# Editing a minibinder against a bacterial flavoprotein-like domain

The target is a bacterial fumarate reductase/succinate dehydrogenase flavoprotein-like C-terminal domain-containing protein, possibly one domain of it: MGRNEITAGTVSPSYILPIQALQRLQKIMDDYCGGIGTNYMTNGNTLKKALKDLDILQEDLENIGAEDLHQLMRAWEVKHRTLVSQCVTEHTLFREETRWPGYYYRGDFLKLDDDNWHCLTVSKYDSKTGKFEMEKAPLYHLIDDEKNETEAS

The starting minibinder has 83 residues: HRPVEIIAIPIDYDDDGREIFIVIYYDDDDNLVARPYNMPRGQHWAFLAVLAEALERVLEDNGGDFTMAMGYDDDDNLVVRLN

Computed backbone of the complex, before any changes:
Amino acid sequence: MGRNEITAGTVSPSYILPIQALQRLQKIMDDYCGGIGTNYMTNGNTLKKALKDLDILQEDLENIGAEDLHQLMRAWEVKHRTLVSQCVTEHTLFREETRWPGYYYRGDFLKLDDDNWHCLTVSKYDSKTGKFEMEKAPLYHLIDDEKNETEAS
Amino acid sequence: HRPVEIIAIPIDYDDDGREIFIVIYYDDDDNLVARPYNMPRGQHWAFLAVLAEALERVLEDNGGDFTMAMGYDDDDNLVVRLN
Repeated sequence: MGRNEITAGTVSPSYILPIQALQRLQKIMDDYCGGIGTNYMTNGNTLKKALKDLDILQEDLENIGAEDLHQLMRAWEVKHRTLVSQCVTEHTLFREETRWPGYYYRGDFLKLDDDNWHCLTVSKYDSKTGKFEMEKAPLYHLIDDEKNETEAS
Repeated sequence: HRPVEIIAIPIDYDDDGREIFIVIYYDDDDNLVARPYNMPRGQHWAFLAVLAEALERVLEDNGGDFTMAMGYDDDDNLVVRLN
């Protein structure tokens, strides 16, 4: 299952290297999903552009090359990071408000909107289709109010 | 059944000297929960990297599928759950 192997000397001219894929991923997210260059501002139109570019990147990741074991590990890392980035982008597009001004701003929905978004957003990823199904869910405690430890106690 | 140990991943310090970190633990239903603290602008890339690492286990457990829930706690802090 999934018998595509990455081996030296078998990589086609159309392959990309893990570092190239990671740089491409980072640029998509920075340009369209609220990176520092846009002052963490995003909107529905640029989020949709990001999703299109992330889909193309995932297609190109099927041709990712690895010249050694370190690059092979990086290849899997970039595949997973791209998938998480797609998922977070889908959530950001779906939730039409700005609730976390420390992380991003929806420029088309600058205000917090409890009338519509006092809820969880949930994405379900289907690996067979490569698609996310988005829905609202009742708000639950996602985290107990427990102490956390960051360093020596 | 014992809850999984809380893991805190330090990242940096903010301008006020507060530590920026990500807490990872499993809730009572064995869902992985990730929670950033004091995360300033520009640090979301580190958070995505932590989620991607956590996703590897979730994908293995679910045959390539997964669910992500995004919400907030009583103090409006971002909370992410993967399962």

The site includes a helical face around target Leu83, Val84 and Val88, a strand running through Thr121 to Tyr125, and a loop bearing Trp100 and Tyr103. The binder lays its helix on that face and pairs its fourth strand with the target's strand.

All structures and binding effects here are computed predictions, not experimental findings. Each round edits the template, meaning the best design so far.

## Round 1

Q: If I change binder aspartate 28 to glutamate, does predicted binding go down?

A: No, it holds steady, and the template stays. Loop residue Asp28 sits near the like-charged target Asp144, whereas Glu28 has no stable contact. That repulsion appears to cost little.

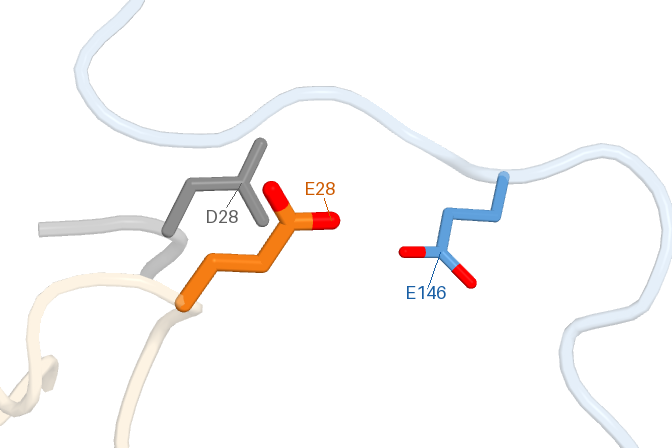
Aspartate 28 to glutamate, with the old side chain gray, the new one orange and target Glu146 blue. Only one of the repeated predictions is pictured each time, with dashes for its possible hydrogen bonds; the description keeps to bonds found in a majority of the models.

## Round 2

Q: Is the glutamate 56 to glutamine variant predicted to bind better or worse than the template?

A: Neither; about the same, so it is set aside. Both helix residues rest against target His80, suggesting that the charge is dispensable. Elsewhere, binder Val79 loses its packing with target Leu142 and Ile143.

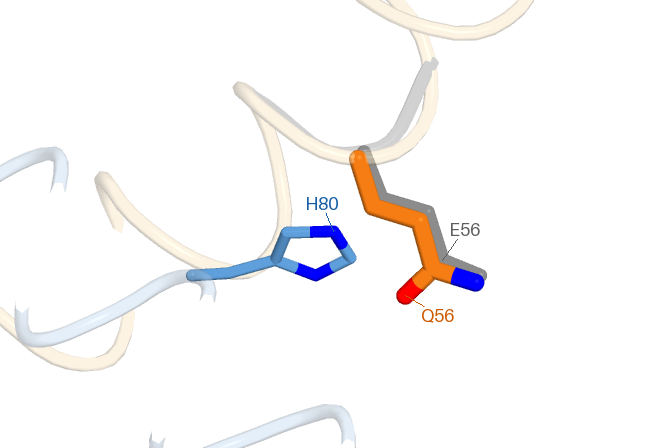
Glutamate 56 to glutamine, with target His80.

## Round 3

Q: Does arginine 41 to proline reduce the binder's predicted affinity?

A: No, it raises it, and Pro41 enters the template. Both loop residues lie against target Tyr40 and Gly102, so these contacts do not explain the gain. Binder Asp28 also leaves target Asp144, though that separation brings no benefit in round 1. Shedding a long, charged side chain, costly to immobilize and strip of water, may be what helps.

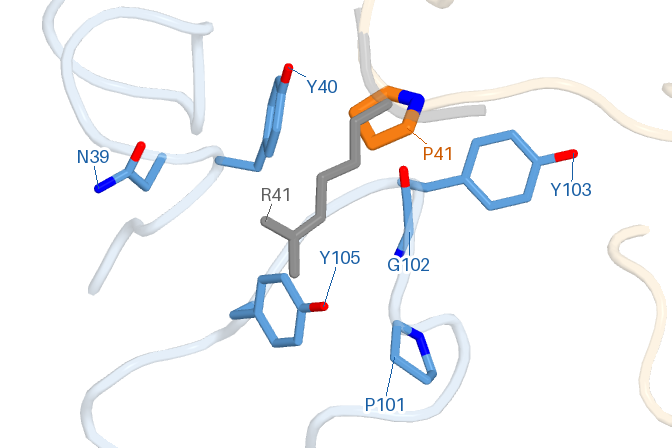
Arginine 41 to proline, with target residues including Tyr40, Gly102 and Tyr103.

## Round 4

Q: Suppose someone changes binder aspartate 12 to glycine. Is that an upgrade for modelled binding?

A: No, more of a wash, and Asp12 stays. This first-strand position has no lasting contact with the target before or after the edit.

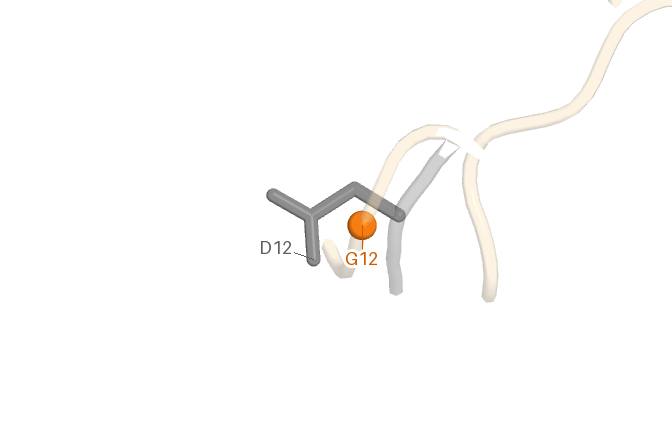
Aspartate 12 to glycine, with no target residue near enough to draw.

## Round 5

Q: If I change binder asparagine 77 to histidine, does computed binding drop?

A: No, it holds steady, and the template is unchanged. Either residue only grazes target Trp100 from the fifth strand. New packing elsewhere, binder Met68 with target Val88 and binder Leu78 with target Tyr103, brings no clear benefit.

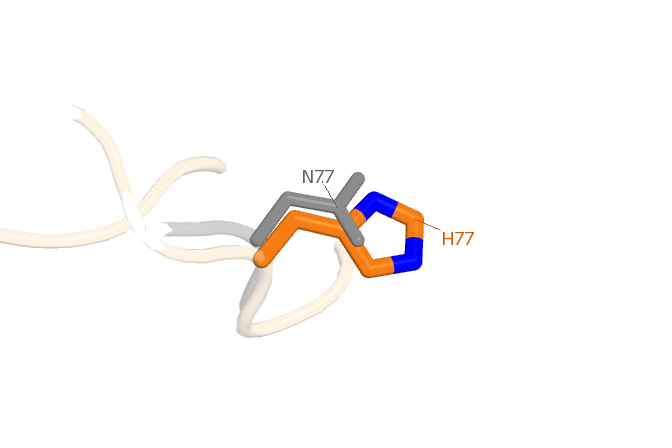
Asparagine 77 to histidine, with no target residue within drawing range.

## Round 6

Q: Is the alanine 49 to valine variant expected to bind better or worse than the template?

A: About the same, so Ala49 remains. On the binder helix, alanine just brushes target Arg81, while the larger valine packs against it. Extra nonpolar contact with this charged residue seems to be worth little.

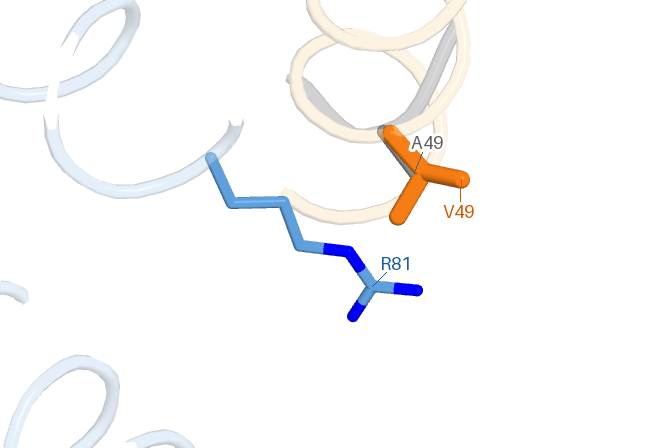
Alanine 49 to valine, with target Arg81.

## Round 7

Q: Does leucine 78 to alanine reduce the binder's modelled affinity?

A: No, it leaves it about as is, and Leu78 stays. Alanine still meets target Trp100 from the fifth strand, as leucine does, so this contact apparently needs little bulk.

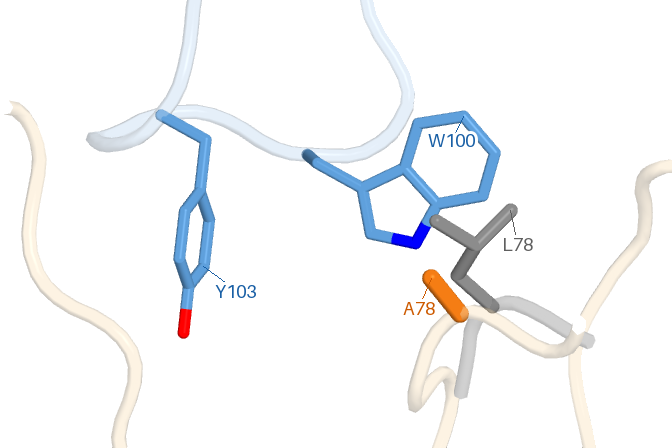
Leucine 78 to alanine, with target Trp100 and Tyr103.

## Round 8

Q: Suppose someone changes binder proline 40 to leucine. Is that an upgrade for predicted binding?

A: No, more of a wash, and the edit is dropped. Neither loop residue holds a contact with the target. Binder Trp45 gains packing against target Asp30, to no evident effect.

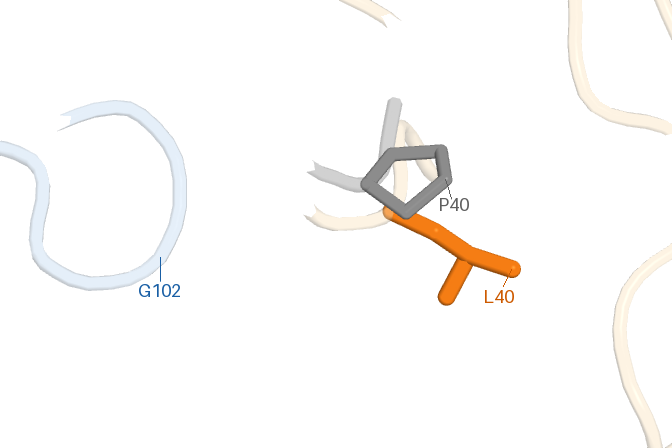
Proline 40 to leucine, with target Gly102.

## Round 9

Q: If I change binder leucine 55 to tryptophan, does predicted binding go down?

A: Yes, it drops, so Leu55 stays. From the helix, leucine nestles against target Leu83 and Val84, while tryptophan keeps only Val84. The broad, rigid ring probably fits this hydrophobic patch less well. Gains elsewhere, including binder Ala52 against target Val84 and binder Leu59 against target His80, do not compensate.

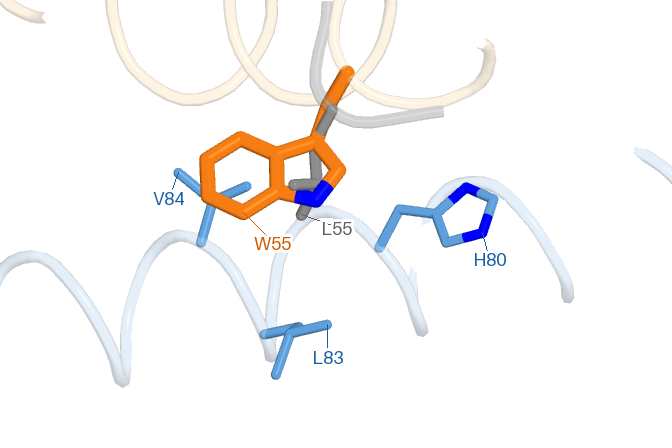
Leucine 55 to tryptophan, with target His80, Leu83 and Val84.

## Round 10

Q: Is the proline 41 to alanine variant predicted to bind better or worse than the template?

A: Neither; about the same, and Pro41 remains. Alanine keeps target Tyr40 and trades Gly102 for Tyr103. Since alanine does about as well, round 3's gain probably owes more to removing arginine than to proline stiffening the loop.

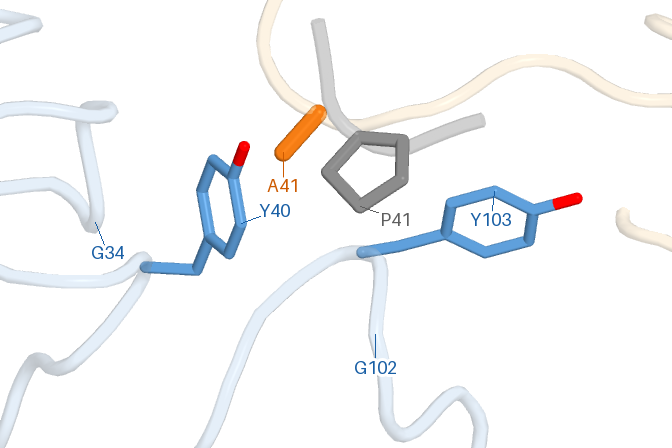
Proline 41 to alanine, with target Gly34, Tyr40, Gly102 and Tyr103.

## Round 11

Q: Does alanine 69 to proline reduce the binder's computed affinity?

A: Yes, it reduces it, and Ala69 stays. Both residues only skim target Thr121 and Val122, with proline also brushing Tyr140. However, this fourth-strand position lies between binder Met68 and Met70, whose backbones hydrogen-bond to the target strand. Proline lacks an amide hydrogen and restricts the backbone, so it may strain this segment. Binder Asp76 also loses its backbone hydrogen bond to target Trp100.

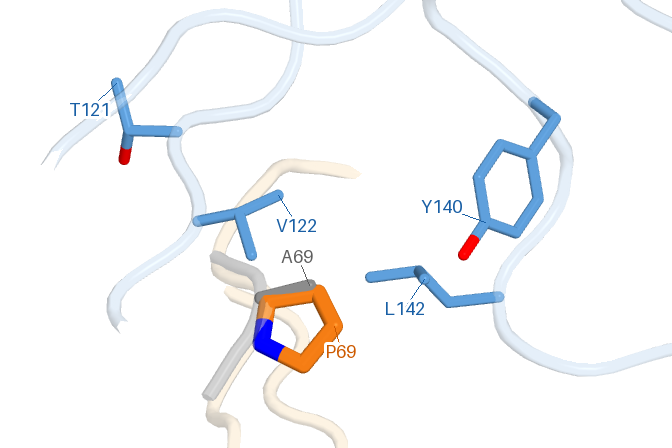
Alanine 69 to proline, with target Thr121, Val122, Tyr140 and Leu142.

## Round 12

Q: Suppose someone changes binder leucine 48 to alanine. Is that an upgrade for predicted binding?

A: No, a downgrade, so the template keeps Leu48. Leucine reaches from the helix to target Val88, whereas alanine meets Val84 instead. A lone methyl group probably leaves this hydrophobic part of the interface underfilled.

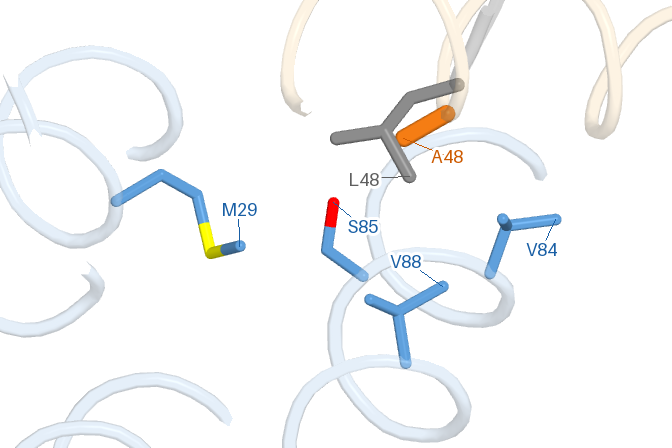
Leucine 48 to alanine, with target Met29, Val84, Ser85 and Val88.

## Round 13

Q: If I change binder leucine 51 to glutamate, does modelled binding go down?

A: Yes, it drops, and Leu51 stays. This helix leucine covers target Val84, while glutamate finds no stable partner, plausibly because burying a charge against valine is costly. The pose also shifts: binder Ala52 leaves target His80 and Arg81. New contacts, including a backbone hydrogen bond between binder Gly42 and target Tyr103, do not offset the losses.

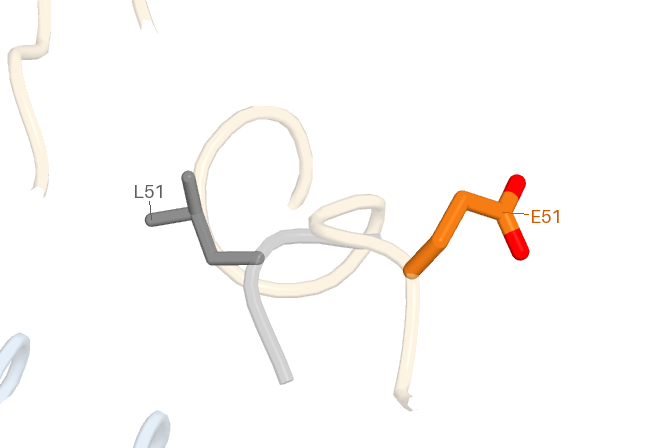
Leucine 51 to glutamate, with the old binder overlaid on the new pose and no target residue near enough to draw.

## Round 14

Q: Is the aspartate 65 to asparagine variant expected to bind better or worse than the template?

A: About the same, so Asp65 remains. Asparagine preserves this loop's hydrogen bonds to target Ser127 and removes the negative charge beside target Asp126. As in round 1, the repulsion seems minor, perhaps because solvent screens it.

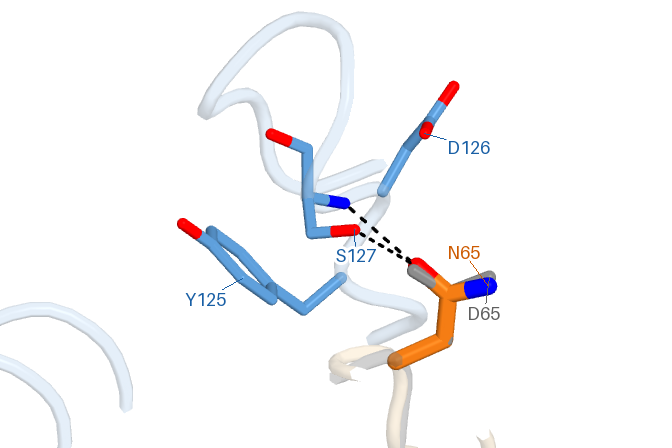
Aspartate 65 to asparagine, with target Tyr125, Asp126 and Ser127.

## Round 15

Q: Does leucine 78 to tyrosine reduce the binder's predicted affinity?

A: No, it leaves it much as is, and the template stands. Tyrosine leans on target Trp100 as leucine does, while binder Met70 gains packing with target Val88 and a hydrogen bond to target Thr121. Alongside round 7, this suggests that size matters little at position 78.

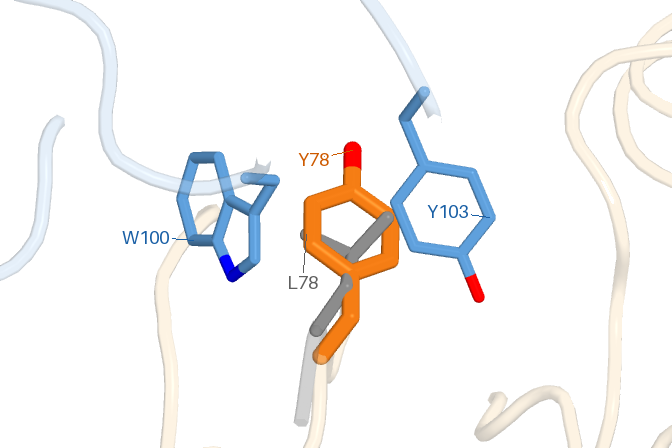
Leucine 78 to tyrosine, with target Trp100 and Tyr103.

## Round 16

Q: Suppose someone changes binder leucine 32 to proline. Is that an upgrade for computed binding?

A: Yes, an upgrade, and Pro32 joins the template. Neither residue at this third-strand position has a stable target contact. Elsewhere, binder Leu59 now meets target His80 and Leu83, and binder Met68 reaches target Val88. Proline may adjust how the fold sits on the target, but similar contacts arise in variants that bring no gain, so the cause is uncertain.

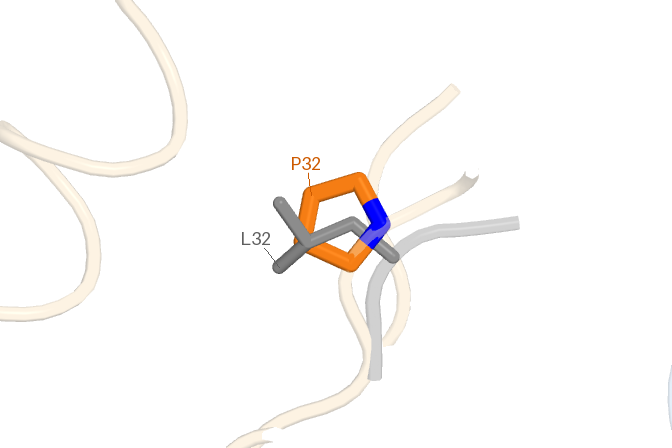
Leucine 32 to proline, with no target residue close enough to show.

## The resulting design

The best design carries arginine 41 to proline and leucine 32 to proline. It fares far better than the start in the predictions, and its interface is modelled with confidence.

Its sequence is: HRPVEIIAIPIDYDDDGREIFIVIYYDDDDNPVARPYNMPPGQHWAFLAVLAEALERVLEDNGGDFTMAMGYDDDDNLVVRLN

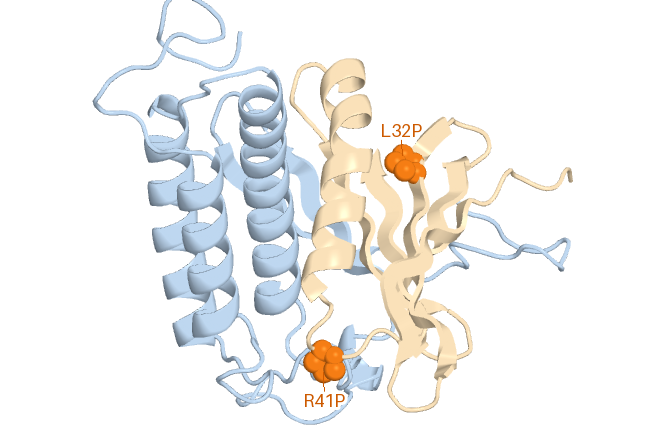
The final complex, with the target pale blue, the binder pale orange and the edited Pro32 and Pro41 side chains as orange spheres.

## What this target wants

The predictions favor well-fitted aliphatic side chains at binder positions 48, 51 and 55, covering target Leu83, Val84 and Val88. Leucine suits each. They also favor a compact, uncharged residue at binder position 41 and, for unclear reasons, proline at 32.

Binder Phe66, Met68 and Met70 pair their backbones with the target strand while their hydrophobic side chains pack nearby. Aromatic binder residues extend the interface, Trp45 against target Leu25, Gln26 and Met29, and Tyr72 against target Arg99, Trp100 and Leu139. No round edits these positions, so their importance is inferred from structure alone.

The predictions argue against shrinking binder Leu48, charging Leu51, putting a bulky ring at 55 or placing proline at 69 in the pairing strand. They show little reward for easing like-charge encounters in the loops or resizing the side chain at 78.